A minibinder for a putative lipoprotein from Bacteriovoracales

The binder covers a broad, mostly helical surface of a putative lipoprotein from Bacteriovoracales, where methionines, leucines and aromatic residues lie among polar and charged ones. It has 82 residues in three helices, the first of which makes most of the contacts.

Target sequence: MNHTKLLVFVAIIIFGFSSCSNPSRRPLEVLDHERLINVTACRSFSIDYFRMLANVKFQYSQVPVAKYPELKNNPAYLYYSTLDADKLYAKYKQNLKSKTKRDETYSFAYKLSDYPAWKGYEHKRNFYNNVNTNEIVNSFKKVDQKANKKKIAYAKKILELELSFSVADEVLKRMTDKIPKYETKTFMKINFSSMMKVSREISLPYYFLVIKSMKDKDIEKIIKIYEGPEFKLYKKVLIDTIITDMEEYKKKEQRNEV

Starting binder: MSSRSFRQFILSFLFSMFFQSLFFFYLFSDDSPEGRREEKEFLRFQARSLAELARRAKGNKEIYEALKELAEDVKDYLDKLE

Here is the predicted structure of the unmutated complex.
């Protein structure tokens, strides 16, 4: 066993961690296209987002659907009850492959794999992903908000640039035009806004703890990477994959009506 | 309970509810009596789901109260549909 792995595993065991670390040891020209996509999509855009979408199956297990008999035949229930996160992620990867030039993907993956600020950021994310949420939230409450105003502003910026919230906001925006005239029902829009507000409040402490010990110049480099054309493309393809899958299901449901 | 991912659990639950709700209203927009019954049943399920999530968040008062308020907002809307 590797002695470096033992030190990492001791820290991980304390927090219940599993690791995906990809050091810059791999030559760019040897990687196949799928592997390069995985390097660039690892943990920043990754399969965890599609697992989050498929988490409706988990929701159904926690609140028994059997008590809500009309949901059994609901098309939204049927869609999510059969949703396969791995299949949706494979669709995303295929869509991304069709939208990227191979050399651009290689260059970006190689750049990230060797970039110390990005590697440090990803290490902190992996660490705090395994810390208890109450511990994270309570640690943040002890922070002097005025003294840490700049780091909190950075954390808010990264929260909005990372895929979780920007994808949800854009999916809502694009799908609103396709929802019938119930847009006059302010409750639905208010309710979605309230859910995202709560989700942001839960998430901000995490992003703050991830970056609090980083130099400001390194944080600004991370923000620049998220604002770059590669992450913008990854976000766009992710949104398109999600919406297209919903639209294809709707068309299938309309054609099956007899 | 593992130390892993209560944040991930809450976020996954809220995001899945968000996308499920969006998809329900995108796919299913029917003013028939049957459609209105299905809408009420969906909202009852959403309110119960938020209440369940709130119960699991009791270890954090602010998260608990925020989730409970979301559940109450859904219940209040449900009452108006009657």
């Amino acid at each position: 066993m590797n002695h470096t792995k033992l030190l990492v595993f001791v820290a991980i065991i304390i927090f219940g961690f599993s690791s995906c670390s990809n050091p810059s040891r791999r030559p760019l020209e040897v990687l196949d296209h799928e592997r390069l996509i995985n390097v660039t999509a690892c943990r920043s855009f990754s399969i965890d987002y599609f697992r989050m979408l498929a988490n409706v199956k988990f929701q159904y297990s926690q609140v028994p659907v059997a008590k809500y008999p009309e949901l059994k035949n609901n098309p939204a229930y049927l869609y999510y009850s059969t949703l396969d996160a791995d299949k949706l992620y494979a669709k995303y990867k295929q869509n991304l492959k069709s939208k990227t030039k191979r050399d651009e993907t290689y260059s970006f993956a190689y750049k990230l794999s060797d970039y110390p600020a990005w590697k440090g950021y990803e290490h902190k994310r992996n660490f705090y992903n395994n810390v208890n949420t109450n511990e994270i939230v309570n640690s943040f409450k002890k922070v002097d908000q005025k003294a840490n105003k700049k780091k909190i502003a950075y954390a808010k910026k990264i929260l909005e640039l990372e895929l979780s919230f920007s994808v949800a906001d854009e999916v809502l925006k694009r799908m609103t035009d396709k929802i019938p005239k119930y847009e006059t029902k302010t409750f639905m829009k208010i309710n979605f806004s309230s859910m995202m507000k709560v989700s942001r409040e839960i998430s901000l402490p995490y992003y703050f703890l991830v970056i609090k010990s980083m130099k400001d110049k390194d944080i600004e480099k991370i923000i620049k990477i998220y604002e770059g054309p590669e992450f913008k493309l990854y976000k766009k393809v992710l949104i398109d994959t999600i919406i297209t899958d919903m639209e294809e299901y709707k068309k299938k449901e309309q054609r099956n009506e007899v | 309970m593992s130390s892993r991912s209560f944040r991930q659990f809450i976020l996954s639950f809220l995001f899945s509810m968000f996308f499920q709700s969006l998809f329900f209203f995108y796919l299913f927009s029917d003013d028939s009596p049957e459609g209105r019954r299905e809408e009420k049943e969906f909202l009852r399920f959403q309110a119960r789901s938020l209440a369940e999530l709130a119960r699991r968040a009791k270890g954090n008062k602010e998260i608990y109260e925020a989730l409970k308020e979301l559940a109450e907002d859904v219940k209040d809307y449900l009452d108006k549909l009657e």

All structures and outcomes here come from computational prediction, and real binding may differ. Each design is compared with the working design, the best one so far. Edited residues belong to the binder, and the residues they touch belong to the target.

We begin with I10V+D31V. I10, in the first helix, rests on I202, while loop residue D31 has no steady partner. With these edits, the binder is predicted to hold the target far less firmly. No reliable pose emerges, so neither edit can be singled out.

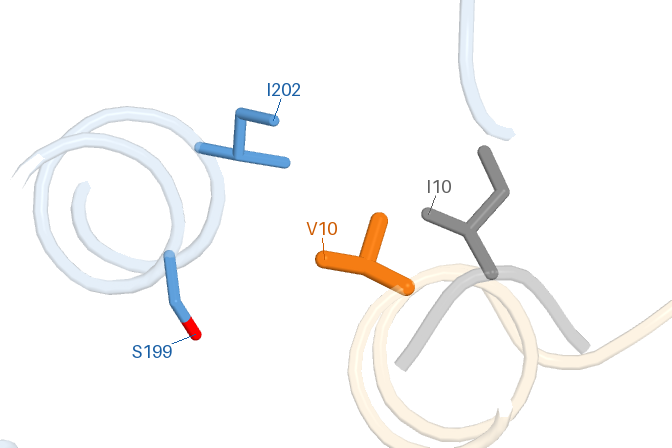
I10V near target S199 and I202, with the old side chain gray, the new one orange and target residues blue. Dashes in these pictures mark polar contacts in a single prediction; the text follows the consensus of the predictions, so the two can differ.

In L50H+G59V, second-helix L50 grazes M195 and loop residue G59 grazes N134. Grafting the pair onto the working design is expected to loosen its grip greatly. Again the pose is uncertain. A polar histidine or the loss of a flexible glycine might disturb the binder's fold.

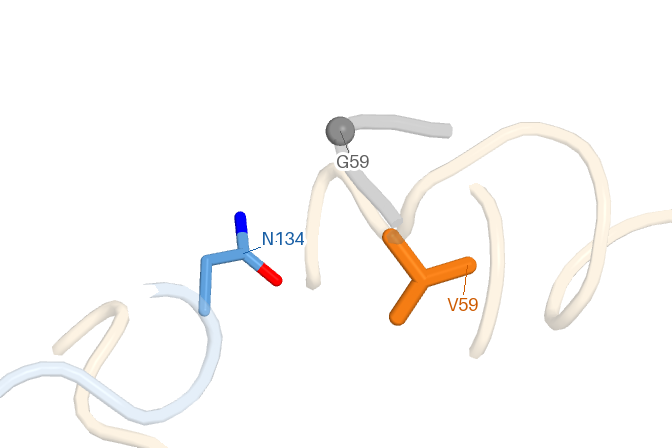
G59V near target N134, with the variant laid onto the earlier pose.

L14V+F19M alters the first helix. L14 brushes M195, V198 and S199, while F19 lies against L53, A168 and V171 and makes a backbone hydrogen bond with Y80. Against the working design, this variant is predicted to bind more weakly. M19 keeps the bond and V171 but trades L53 and A168 for Y80 and M246 packing, and V14 loses V198. Either side chain may fill its space less well.

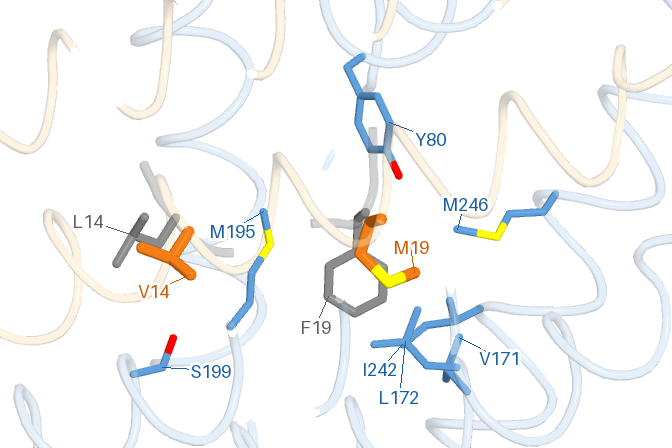
F19M and L14V among target Y80, V171, M195, S199 and M246.

L50A changes only the leucine that skims M195. There is reason to expect much weaker binding. A50 has no steady partner, the pose shifts, and binder R7 loses its hydrogen bonds to N129 and T133. Since L50 hardly touches the target, both substitutions suggest that it supports the binder's own core.

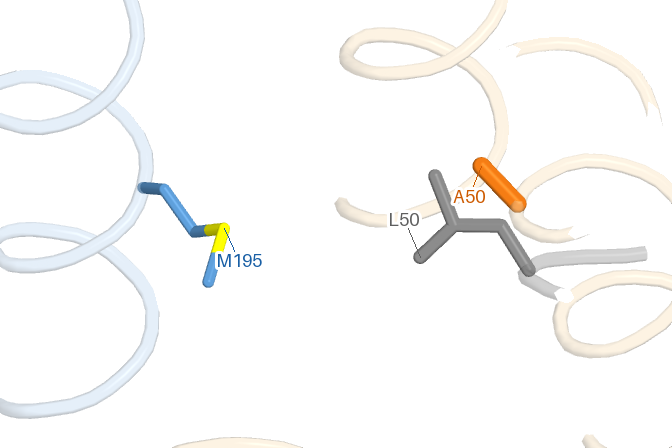
L50A beside target M195.

E52N+E62D edits second-helix E52, which leans on V63, and third-helix E62, which forms a salt bridge with K141. Were the binder to take on both, the predicted result would be a loss of binding. D62 keeps the bridge, but N52 loses V63 and the pose moves. The shorter side chains may fit less well.

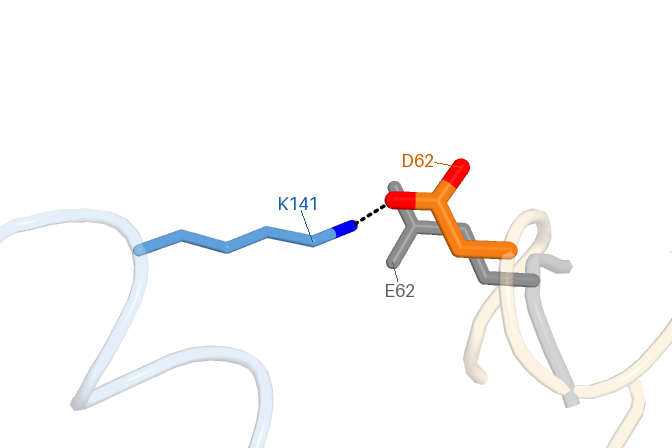
E62D beside target K141.

In L11K+D73Q, first-helix L11 sits against S199 and third-helix D73 just reaches F187. With these edits, the binder is predicted to hold the target more firmly. In a shifted pose, K11 hydrogen-bonds to S164, and Q73 to N191 and S194. Both seem to suit their polar neighbours, though the credit cannot be divided. This becomes the working design.

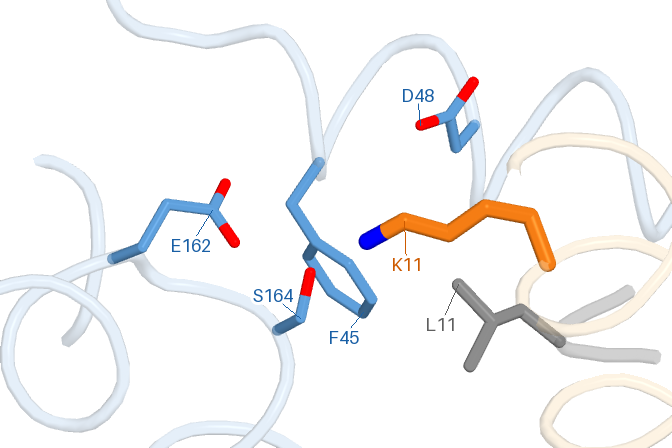
L11K among target F45, D48, E162 and S164, with the old binder laid onto the new pose.

Next is S3E+Q20E. S3, in the opening loop, has a backbone hydrogen bond with N132, and first-helix Q20 nestles against V56 and Y80. Grafting on these edits loosens the modelled grip. The pose shifts, E3 loses its partner, and E20 leaves V56, although it hydrogen-bonds to Y60. A charge may be costly in this partly nonpolar spot.

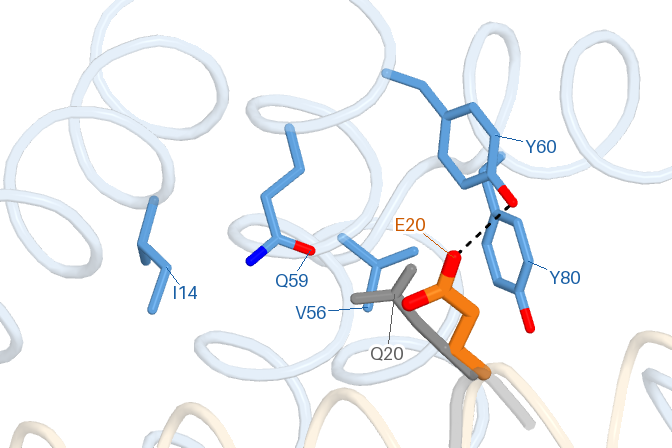
Q20E among target V56, Q59, Y60 and Y80.

R7E+F15Y changes two first-helix residues. R7 now forms a salt bridge with D48, lies near R25 and R51, and touches N129. F15 sits against F45, S164, F165 and M196. So how does the variant compare? It is predicted to bind far more weakly. In the altered pose, E7 puts a negative charge near D48, a plausible source of repulsion. Y15 keeps most of its partners, but its hydroxyl could also cost something.

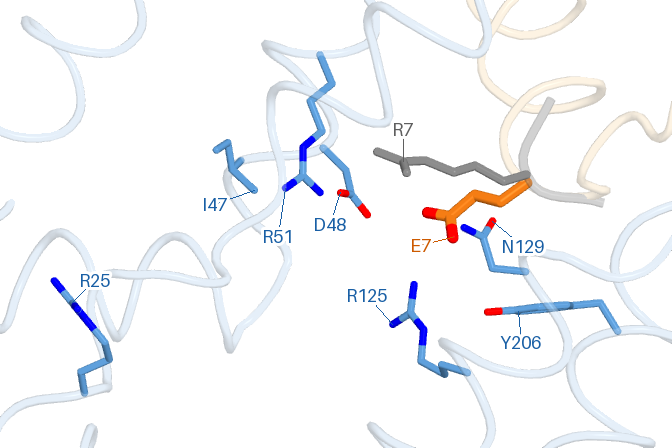
R7E among target R25, D48, R51 and N129.

R7A+L43D replaces the same arginine and second-helix L43, which rests on F187. We have reason to expect far weaker binding. The binder shifts, A7 only skims T133, and D43 sets a charge against an aromatic ring. Both R7 variants give up the D48 bridge, which suggests it helps, but each carries a second edit.

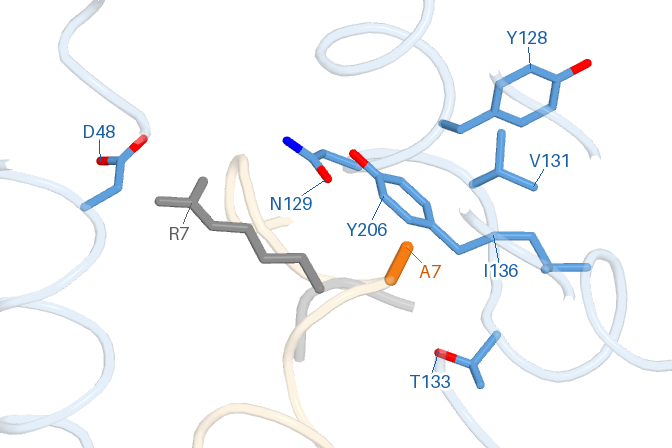
R7A near target D48, N129 and T133.

In R4K+F25V, loop residue R4 touches S19 and makes backbone hydrogen bonds with T133, while first-helix F25 covers T184, M188 and F192. Were the binder to adopt these, a large loss of binding would be expected. The pose changes, K4 loses those bonds, and V25 gains I179 but no longer reaches F192. Either loss could matter.

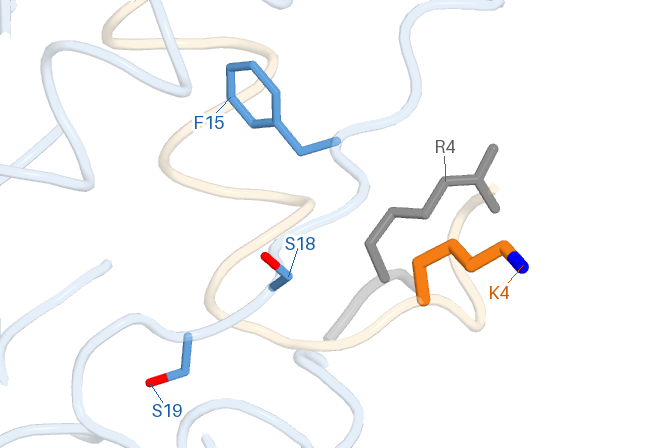
R4K near target F15, S18 and S19.

L22V shortens a first-helix leucine lodged among V171, L172, M175 and F192. With it, the binder is predicted to hold the target much less firmly. V22 keeps only M175 and F192, and the pose shifts. Valine is probably too short for this hydrophobic pocket, and it also favors helices less than leucine does.

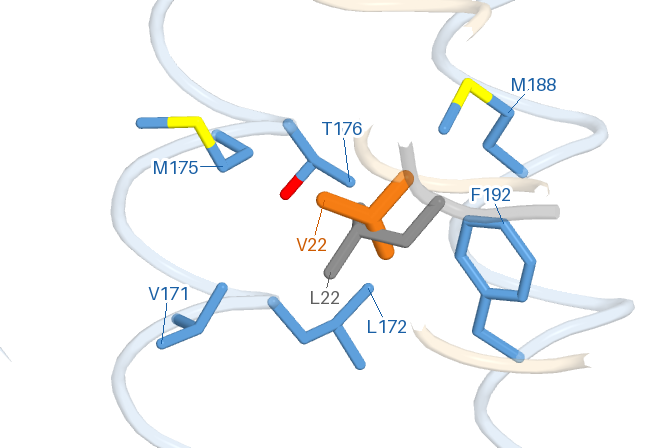
L22V among target V171, L172, M175 and F192.

M17L replaces a first-helix methionine lying against M195. Grafting it onto the working design improves the predicted grip. L17 has no steady target contact, so its own contacts do not explain the gain. Elsewhere, binder K11 forms a salt bridge with D48, R7 hydrogen-bonds to N130, and I10 meets S199. Leucine may help the helix settle. The working design now carries L11K+D73Q+M17L.

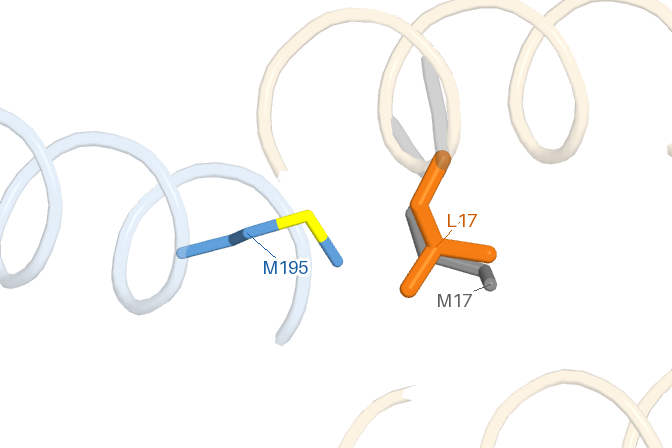
M17L beside target M195.

In F28V+N60F, F28 at the end of the first helix spans P75, A76, Y79 and Y249. Loop residue N60 touches V137 and hydrogen-bonds to N138. Of the two designs, the variant is predicted to bind far more weakly. The pose shifts, V28 retains only P75, and F60 moves to T133 and N134 without the hydrogen bond. Lost aromatic packing and lost polar pairing are both plausible causes.

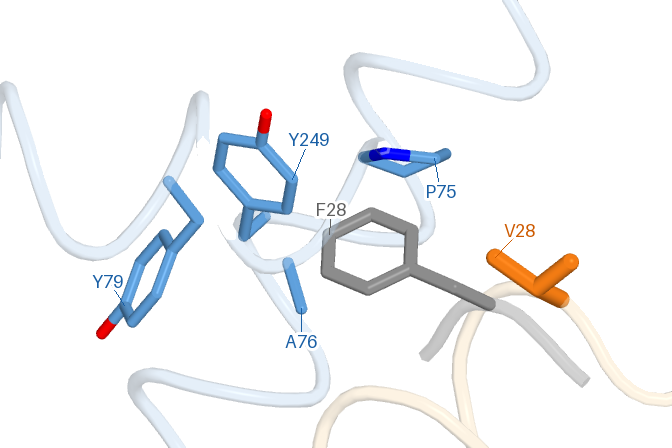
F28V among target P75, A76, Y79 and Y249.

L22V returns on this newer background, where L22 has the same partners. There is reason to expect weaker binding, though by a smaller margin than before. V22 again loses V171 and L172, supporting the idea that the pocket needs leucine's reach.

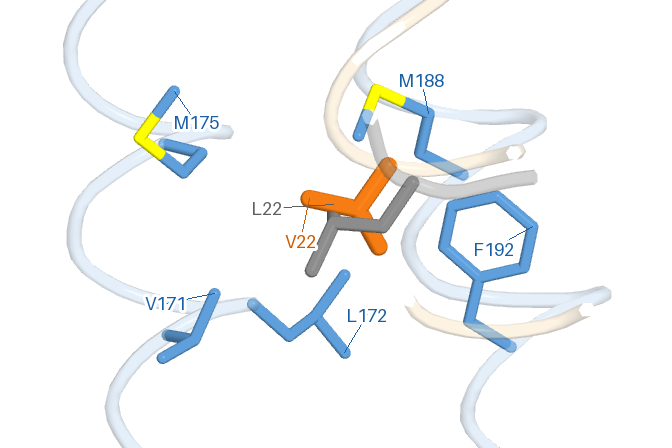
L22V among target V171, L172, M175, M188 and F192.

A57E+L70F edits second-helix A57, which grazes N134, and third-helix L70, which rests on S194, M195 and V198. Taking on both would bring a large predicted loss of binding. E57 still only grazes N134, while F70 loses V198. The ring may fit poorly there, although the new charge could also contribute.

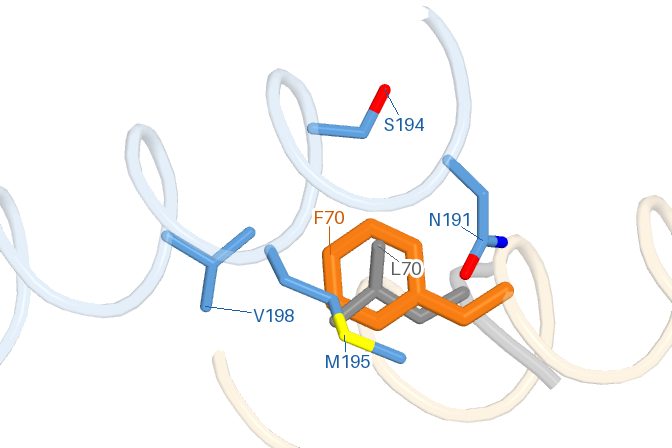
L70F among target N191, S194, M195 and V198.

L22M+R56L changes the pocket leucine and second-helix R56, which brushes N134. With these edits, the modelled binder holds the target far less firmly. M22 keeps leucine's partners and adds M188, and L56 meets V63, but the pose shifts and binder R4 and S5 lose backbone bonds with T133. Reach alone may not suffice at position 22, or R56L may be responsible.

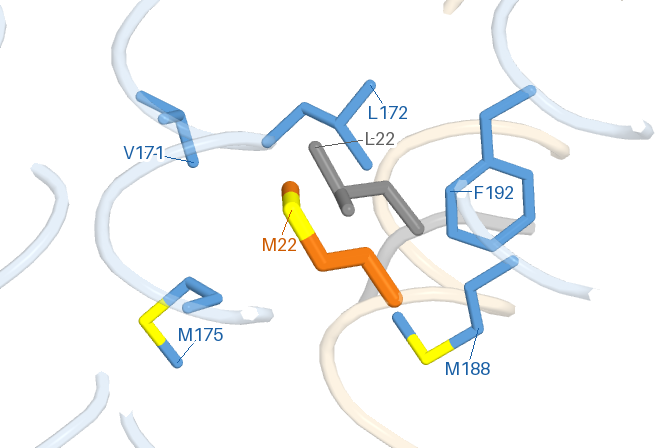
L22M among target V171, L172, M175, M188 and F192.

In R4K+S16I, R4 makes backbone hydrogen bonds with T133, and first-helix S16 touches M52. Grafting on this pair is expected to loosen the grip sharply. I16 adds V56, but the pose moves, K4 loses the T133 bonds, and binder F6 and R7 lose their backbone bonds with N129. Both R4K designs detach residue 4 from T133, which hints at a role for arginine, though neither isolates it.

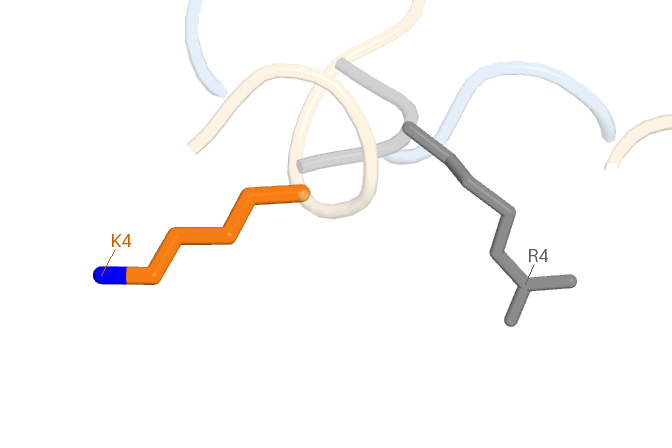
R4K, with the old binder laid onto the new pose and no target residue close enough to draw.

The best design overall carries L11K+D73Q+M17L. It is predicted to bind far better than the starting binder, and its interface is modelled with confidence.

Final binder: MSSRSFRQFIKSFLFSLFFQSLFFFYLFSDDSPEGRREEKEFLRFQARSLAELARRAKGNKEIYEALKELAEQVKDYLDKLE

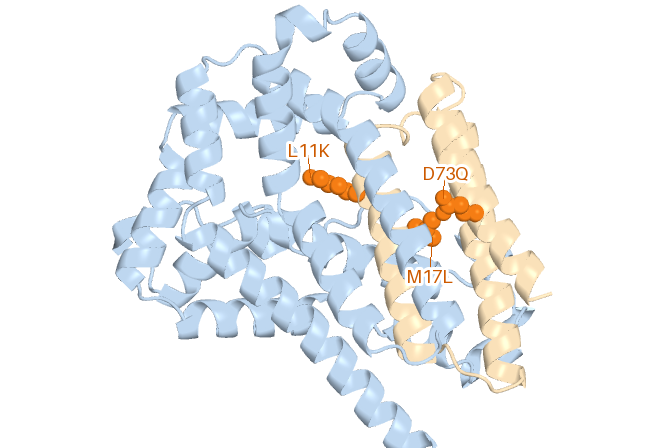
The whole final complex, with the target pale blue, the binder pale orange and side chains that differ from the start as orange spheres.

The predictions favor a first helix with large hydrophobic side chains: binder F15, F18, F19, L22, F23, F25 and F28 cover a surface that includes target F165, V171, L172, M175, F192 and Y79. The clearest case is leucine at position 22. Single edits also favor leucine at 17 and 50, probably for the binder's own structure.

Around this core, the predictions favor matched polar groups: binder K11 with target D48, Q20 with Y60, N60 with N138, E62 with K141, and Q73 with N191. They also favor keeping R4 and R7, in the stretch that hydrogen-bonds to target N129 and T133. They disfavor shrinking the hydrophobic anchors, placing acids at binder positions 7, 20 or 43, and adding bulk at 16 or 70, although most of these cautions rest on paired edits.